The surface this nanobody covers on the bacterial tRNA 5-carboxymethoxyuridine methyltransferase is mostly helical, with a stretch of loop near the N-terminus, and it mixes aromatic side chains with charged and polar ones. Every structure and effect on binding described here is computed, not measured.

Target sequence: MNFDKYAKEWDNEARINRASLIVEEIKKAIPLDKSYSAMEFGCGTGLISFNLQNEFKRITLVDASEGMIEVVNSKINRYKVDNMKAKKLDIFKEPLKEKYDVIYTSMVLHHIEDTKKIVKIFYDYLNEGGYLCIVDLNTEDGSFHASEKDFHGHNGFDQEEFKKILMSTGFKKTESKTFFEDKKNMAGKDIEYSLFILKGEK

Starting binder: EVQLVESGGGLVQAGESLRLSCAASGSIRGIISMGWYRQPPGKQREGVAAIFSDGDTVYAESVKGRFAISKANAKNTVYLQMNSLRPEDTAVYYCKVVGVFSLYWGQGTQVTVSS

Backbone model:
Amino acid sequence: MNFDKYAKEWDNEARINRASLIVEEIKKAIPLDKSYSAMEFGCGTGLISFNLQNEFKRITLVDASEGMIEVVNSKINRYKVDNMKAKKLDIFKEPLKEKYDVIYTSMVLHHIEDTKKIVKIFYDYLNEGGYLCIVDLNTEDGSFHASEKDFHGHNGFDQEEFKKILMSTGFKKTESKTFFEDKKNMAGKDIEYSLFILKGEK
Amino acid sequence: EVQLVESGGGLVQAGESLRLSCAASGSIRGIISMGWYRQPPGKQREGVAAIFSDGDTVYAESVKGRFAISKANAKNTVYLQMNSLRPEDTAVYYCKVVGVFSLYWGQGTQVTVSS
Repeated sequence: MNFDKYAKEWDNEARINRASLIVEEIKKAIPLDKSYSAMEFGCGTGLISFNLQNEFKRITLVDASEGMIEVVNSKINRYKVDNMKAKKLDIFKEPLKEKYDVIYTSMVLHHIEDTKKIVKIFYDYLNEGGYLCIVDLNTEDGSFHASEKDFHGHNGFDQEEFKKILMSTGFKKTESKTFFEDKKNMAGKDIEYSLFILKGEK
Repeated sequence: EVQLVESGGGLVQAGESLRLSCAASGSIRGIISMGWYRQPPGKQREGVAAIFSDGDTVYAESVKGRFAISKANAKNTVYLQMNSLRPEDTAVYYCKVVGVFSLYWGQGTQVTVSS
């Protein structure tokens, strides 16, 4: 029996559950300070930031997709959120107008070809003493995206190599760990994957 | 922090009734559905019943006509009326709430139906 009647509206149950687990790890990894301004890069439907709403002074949610920004704005209006704003932005083409105390990004960077470039952009938009928090896929053999016709990103990341990218950019106190493992069924096969969290301080 | 608290479980004889309740200890924004799952001894957790924000209900085939789910929106509480209980209804019953941003599970309450 299928209890997931409303999965098509904004988010399905599996996505909501995974976002909750990711939020708990972010809360452990970085200081939660209500004087901080934060930015989420690649916010999607905004699940991460809505679960962090009460932890920061304000949150800017950034995504290149107009459709995702429309969903986030709809949620902001419906649930009367007064400290979050969504912005359609291609961060490689348009500058942000302010700096942030915290930048977090979840399940996005494996779609970005130039990892060093995006990390440098985050560094430049952090205030001194600010934090970057990345949640993404550990290295896998490419099976995770095998059904995606036009995938041009990464098949996950090696945590030690990613830490070196952060350090070479100027981040300090870099730390990472694997916190989540699961299986995804692909063409009749269970494909194991895992997520890490990586933080750095400017 | 939101916690779901189940109550109303216990030991009963076949044919008797029980009413389970589940109350949230905090505020949950944007409830999509509230429902009950159960885990029989030695088996995987399975869905029992759910009620959606629009009032629609769904039931597992094995409980249709015997169980009724309802809610009290002002109290963030969901109920499961279990009538004509059978030994195969013996399980730990779990409350589940799906919100637009998070989902929540209760700790479970034991229901035992003796023949």

Numbering runs sequentially along each chain rather than by an antibody scheme. Each mutant is made from the running best, initially the starting binder, which has no reliably predicted placement on the target.

Can L103P, in CDR3, be regarded as beneficial for engaging the target? No, it is predicted to be detrimental and is dropped. Neither version is placed reliably, so contacts cannot explain this, though proline may restrict the loop unfavorably.

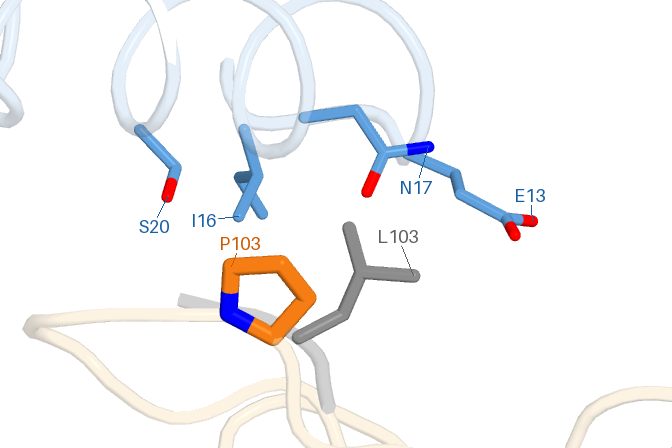
L103P near target E13, I16 and N17, with the old side chain gray, the new one orange and target residues blue. Here and below, any dashes link polar atoms that lie close in one sampled model; a bond that most other predictions lack is treated as absent in the text.

Would you expect D56G, in CDR2, to destabilise the complex? No, predicted stability stays about the same, and the starting binder remains the running best. Placement is still too uncertain to interpret.

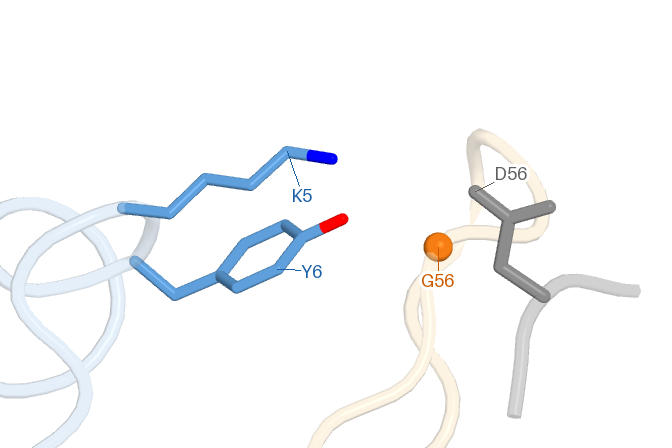
D56G with target K5 and Y6.

What does S102K, in CDR3, do to the strength of the complex? It is predicted to strengthen it and is carried forward. The binder now has a credible placement, although the lysine only grazes target I16, S20 and N51, which hardly explains the gain.

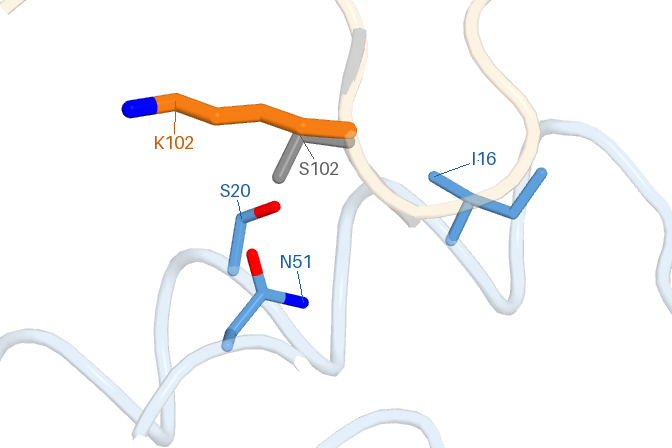
S102K with target I16, S20 and N51.

Binder S33, in CDR1, has no steady contact, while F101 rests against target F50, K75 and Y79 and makes a backbone hydrogen bond to N51. Is my colleague right that S33K with F101W binds more poorly? No, predicted binding is stronger, and both are kept. K33 forms a salt bridge with target E13, while W101 lies against target F50, N51 and Y79 and retains the backbone bond. Binder F52 gains target E9, and binder Y37 and A50 leave target F3. Either the charge pairing or the broader ring could be responsible.

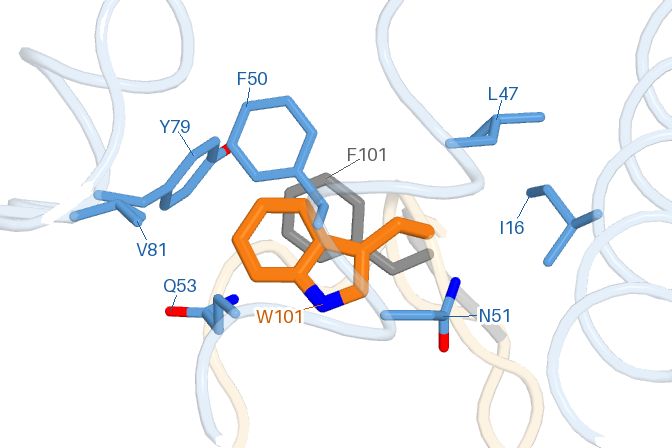
F101W with target F50, N51, Y79 and their neighbors.

Can A50H, at a CDR2 position with no steady contact, be considered beneficial? No, it is inconsequential in the prediction and is not kept. The histidine finds no lasting partner either.

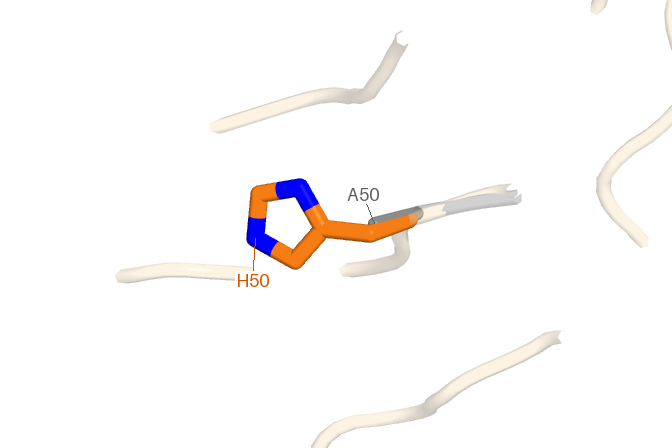
A50H, with no target residue close enough to draw.

Binder V58 rests on target Y6, K102 brushes target I16 and N51, and L103 lies against target I16 and N17. Would you expect V58Y, K102Q and L103F together to destabilise the complex? Yes, it is predicted to be greatly destabilised, and the mutant is discarded. Reliable placement is lost. The larger rings may crowd sites suited to aliphatic side chains, but no single substitution can be blamed.

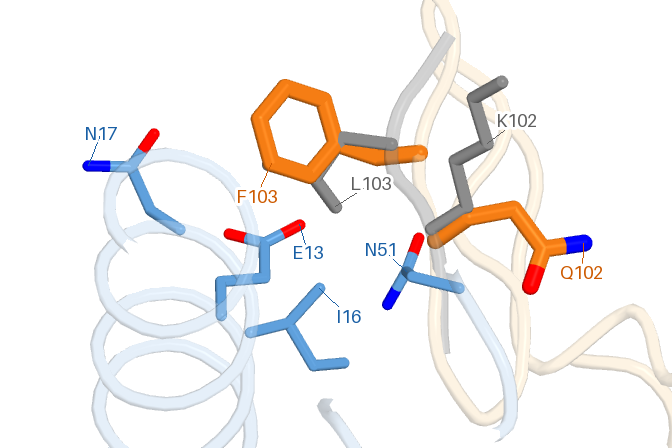
L103F and K102Q with target E13, I16, N17 and N51.

Binder I32 grazes target E9, A50 has no steady partner, and K96 forms a salt bridge with target E13. What do I32P, A50H and K96N do to the complex? They strengthen it in the prediction, giving a new running best. P32 still grazes target E9, H50 now meets target W10, and N96 only brushes target E13. Binder K33 also reaches that tryptophan, and binder Y37 and D54 gain hydrogen bonds to target E13 and Y6 respectively. These gains plausibly outweigh losing the salt bridge and binder R29's bonds to target Q53 and Y79, though the credit belongs to the combination.

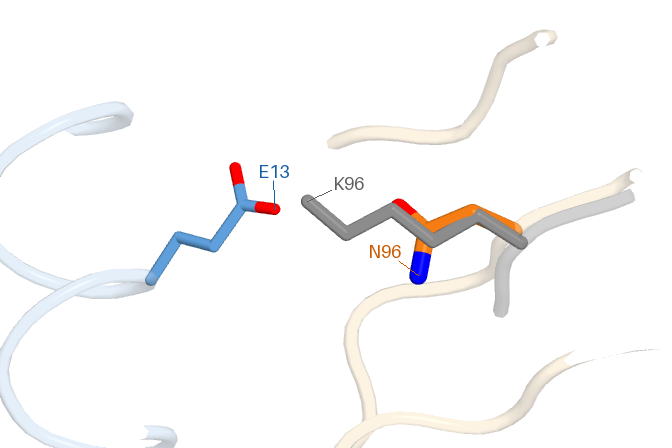
K96N with target E13.

Binder H50 touches target W10, V100 touches target K75 and Y79, and W101 covers target F50, N51 and Y79. Is it true that combining H50A, V100P and W101F weakens binding? Yes, predicted binding is far poorer, so the running best stands. A50 loses target W10, P100 keeps only target Y79, and F101 keeps only target F50 and the backbone bond. Thinner packing on both aromatic patches is the likely cost.

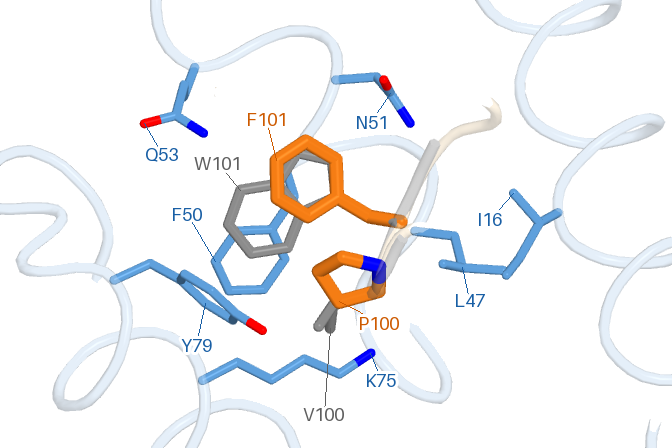
W101F and V100P with target F50, N51, K75 and Y79.

Binder D56 forms a salt bridge with target K5 and both touches and hydrogen-bonds to target Y6, while H50 and W101 sit as before. Can H50A, D56G and W101F together be regarded as beneficial? No, they are predicted to be highly detrimental and are dropped. A50 still touches target W10, G56 only skims target Y6, and F101 meets target L47, F50, K75 and Y79, while binder V100 loses target K75. Much contact survives, so the size of the loss is not readily explained.

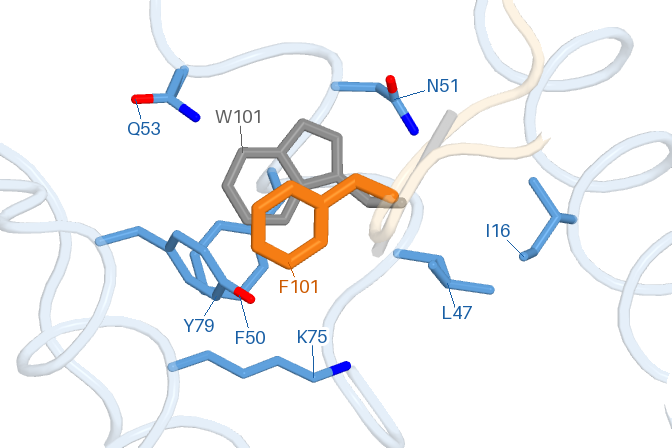
W101F with target L47, F50, K75 and Y79.

Binder K33 lies on target W10 and pairs with E13, while binder W101 occupies the target's F50 and Y79 patch. Would you expect K33M with W101N to destabilise the complex? Yes, severely, according to the prediction, and neither is kept. No dependable placement remains, perhaps because a charge pair and a large ring disappear at once.

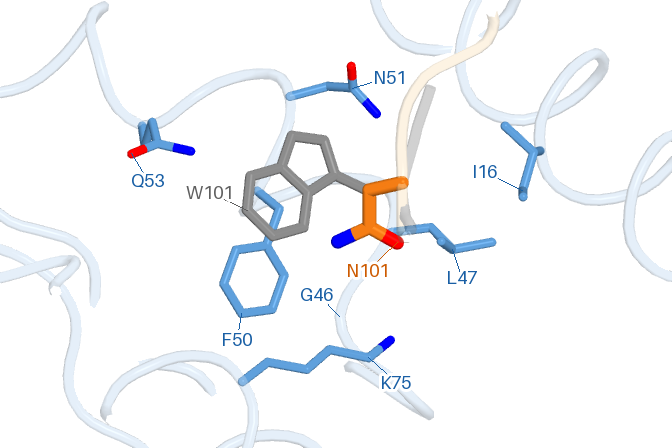
W101N laid onto the earlier design's pose, with target L47, F50, N51 and K75.

Binder F52, in CDR2, nestles against target Y6, E9 and W10. What does F52Q do to the strength of the complex? It is predicted to weaken it and is dropped. Glutamine hydrogen-bonds to target E9, and binder K33 gains a salt bridge there but leaves target W10. Binder D54 and D56 lose their hydrogen bonds to target Y6. New polar contacts apparently cannot replace the phenyl ring's packing.

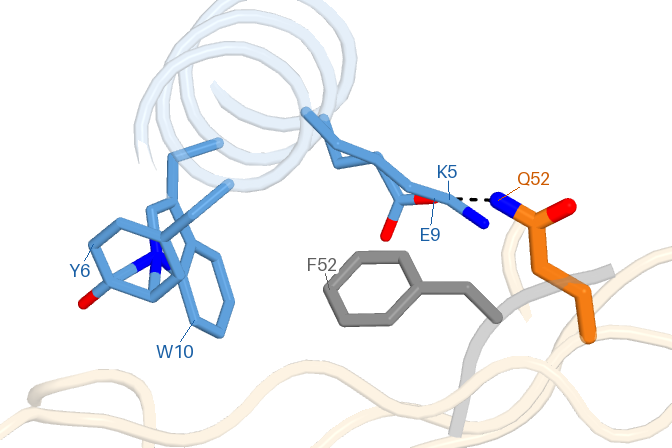
F52Q with target K5, Y6, E9 and W10.

Binder G55, in CDR2, has no steady contact. Does G55D bind more poorly, as my colleague thinks? No, predicted binding is comparable, and the running best is unchanged. The aspartate finds no partner, and a new salt bridge between binder D54 and target K5 brings no evident net benefit.

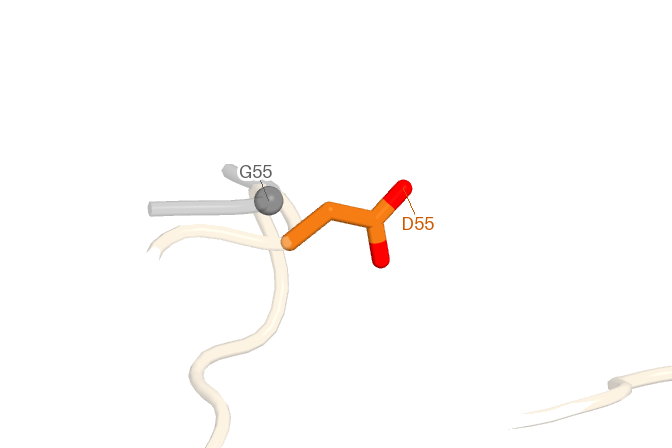
G55D, with no target residue close enough to draw.

With binder D56 still bonded to target K5 and Y6, can D56G alone be regarded as beneficial? Yes, it is predicted to be beneficial and is carried forward. Glycine merely skims target Y6, while binder K33 adds packing against target E13. Glycine may let CDR2 settle more comfortably, an advantage that need not appear in the poorly placed starting binder. This also points to H50A, W101F or both as the liability when they accompany D56G.

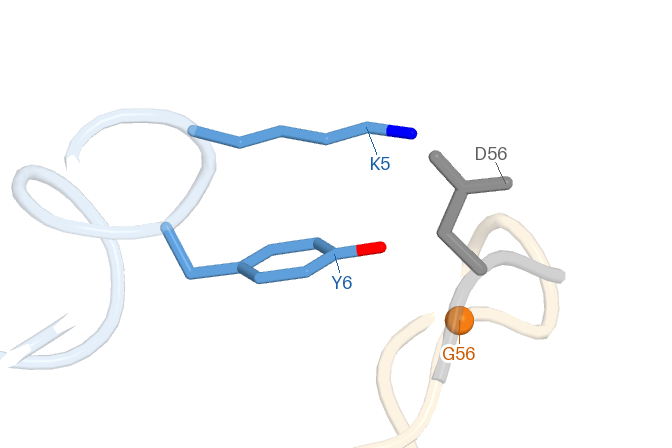
D56G with target K5 and Y6.

Binder K33 engages target W10 and E13, and binder F52 engages target Y6, E9 and W10. Would you expect K33V with F52L to destabilise the complex? Yes, the predicted destabilisation is large, and both are rejected. V33 touches target E9, and L52 touches target K5 and E9. The salt bridge is gone and neither reaches target W10, which probably accounts for the loss.

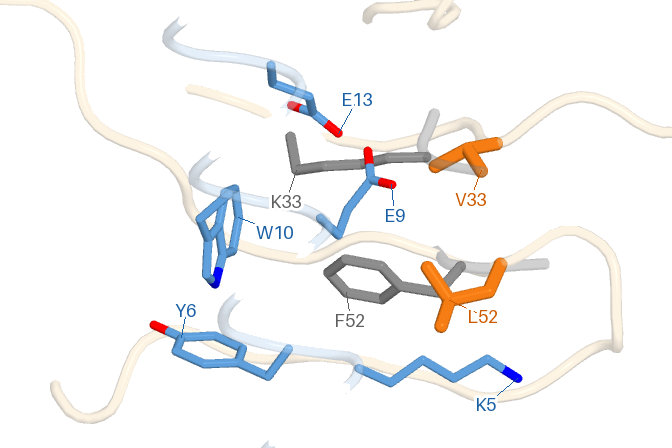
F52L and K33V with target K5, Y6, E9, W10 and E13.

Binder V98, in CDR3, rests against target E13, and binder F52 sits as before. What do F52I and V98E do to the complex? They weaken it sharply in the prediction and are dropped. Placement becomes unreliable. Repulsion between neighboring glutamates and loss of the ring are both plausible causes.

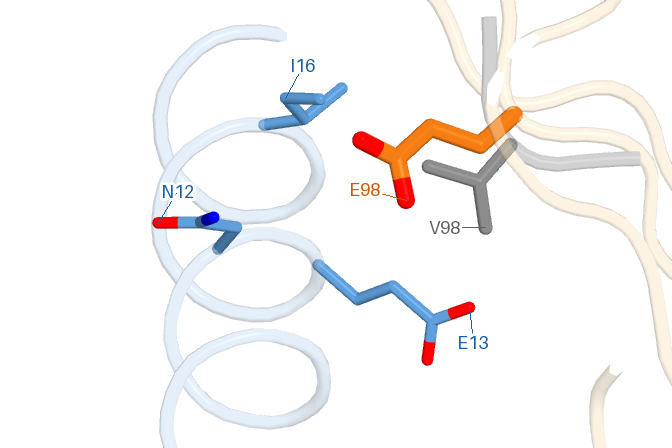
V98E with target N12, E13 and I16.

Binder W101 covers target F50, N51 and Y79 and makes its backbone bond to N51. Is my colleague right that W101L binds more poorly? Yes, predicted binding is much poorer, so tryptophan stays. Leucine touches target F50, K75 and Y79, but the backbone bond disappears and the binder shifts, taking its K33 and F52 off target W10. The large ring seems to help position the whole interface.

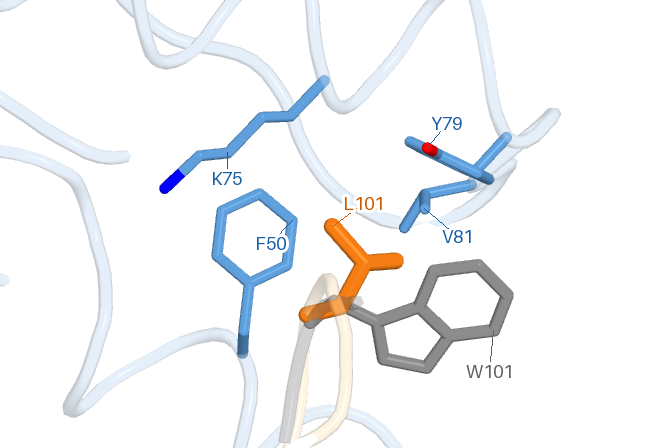
W101L with target F50, K75, Y79 and V81, the old binder laid onto the new pose.

Can F52H, which changes the ring lying against target Y6, E9 and W10, be considered beneficial? No, it is predicted to be strongly detrimental and is discarded. Histidine keeps target Y6 and E9, but both it and binder K33 lose target W10. A smaller, more polar ring probably fills this site less well.

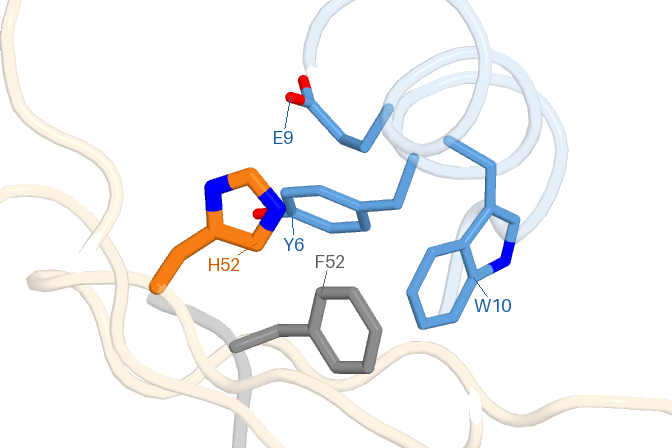
F52H with target Y6, E9 and W10.

Binder G56 only skims target Y6. Would you expect G56S to destabilise the complex? Yes, predicted stability falls greatly, and glycine stays. Serine touches and hydrogen-bonds to target Y6, but binder D54 loses its hold on that tyrosine and binder F52 leaves target W10. As with aspartate, a side chain here may cost more in loop geometry than its contacts repay.

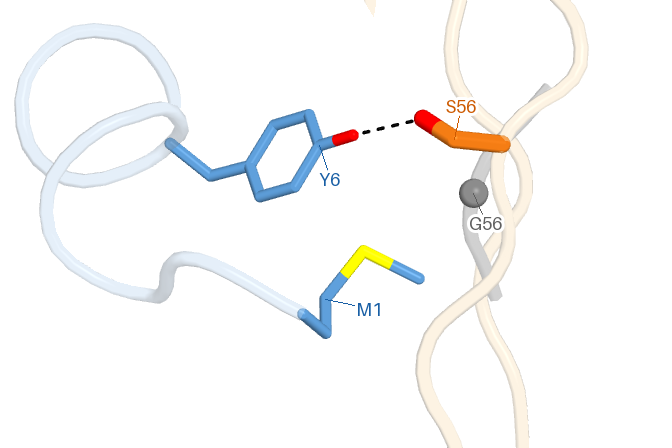
G56S with target M1 and Y6.

The best design overall carries I32P, S33K, A50H, D56G, K96N, F101W and S102K. It is predicted to bind far better than the starting binder, with a confidently modelled interface.

Final sequence: EVQLVESGGGLVQAGESLRLSCAASGSIRGIPKMGWYRQPPGKQREGVAHIFSDGGTVYAESVKGRFAISKANAKNTVYLQMNSLRPEDTAVYYCNVVGVWKLYWGQGTQVTVSS

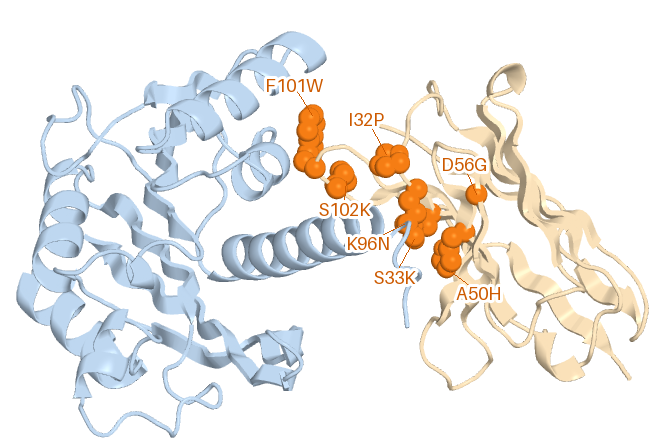
The final complex, with the target pale blue, the binder pale orange and side chains that differ from the start as orange spheres.

What, then, does this target want from a binder? Around target Y6, E9, W10 and E13, the predictions favor a lysine at binder position 33 to pair with the last of these, and a phenylalanine at 52 to pack against both rings. Binder H50 adds contact with target W10, binder Y37 and V98 meet target E13, and binder D54 and V58 hold the target's N-terminal loop. At target F50, N51 and Y79, they favor tryptophan at binder position 101, flanked by V100 on target K75 and Y79 and by L103 on target I16 and N17. At binder position 56 they favor glycine, even over side chains that hydrogen-bond. They disfavor smaller or more polar residues at 52 and 101 and, on the weaker evidence of combined substitutions, an uncharged residue at 33, an acid at 98 and bulky rings at 58 and 103.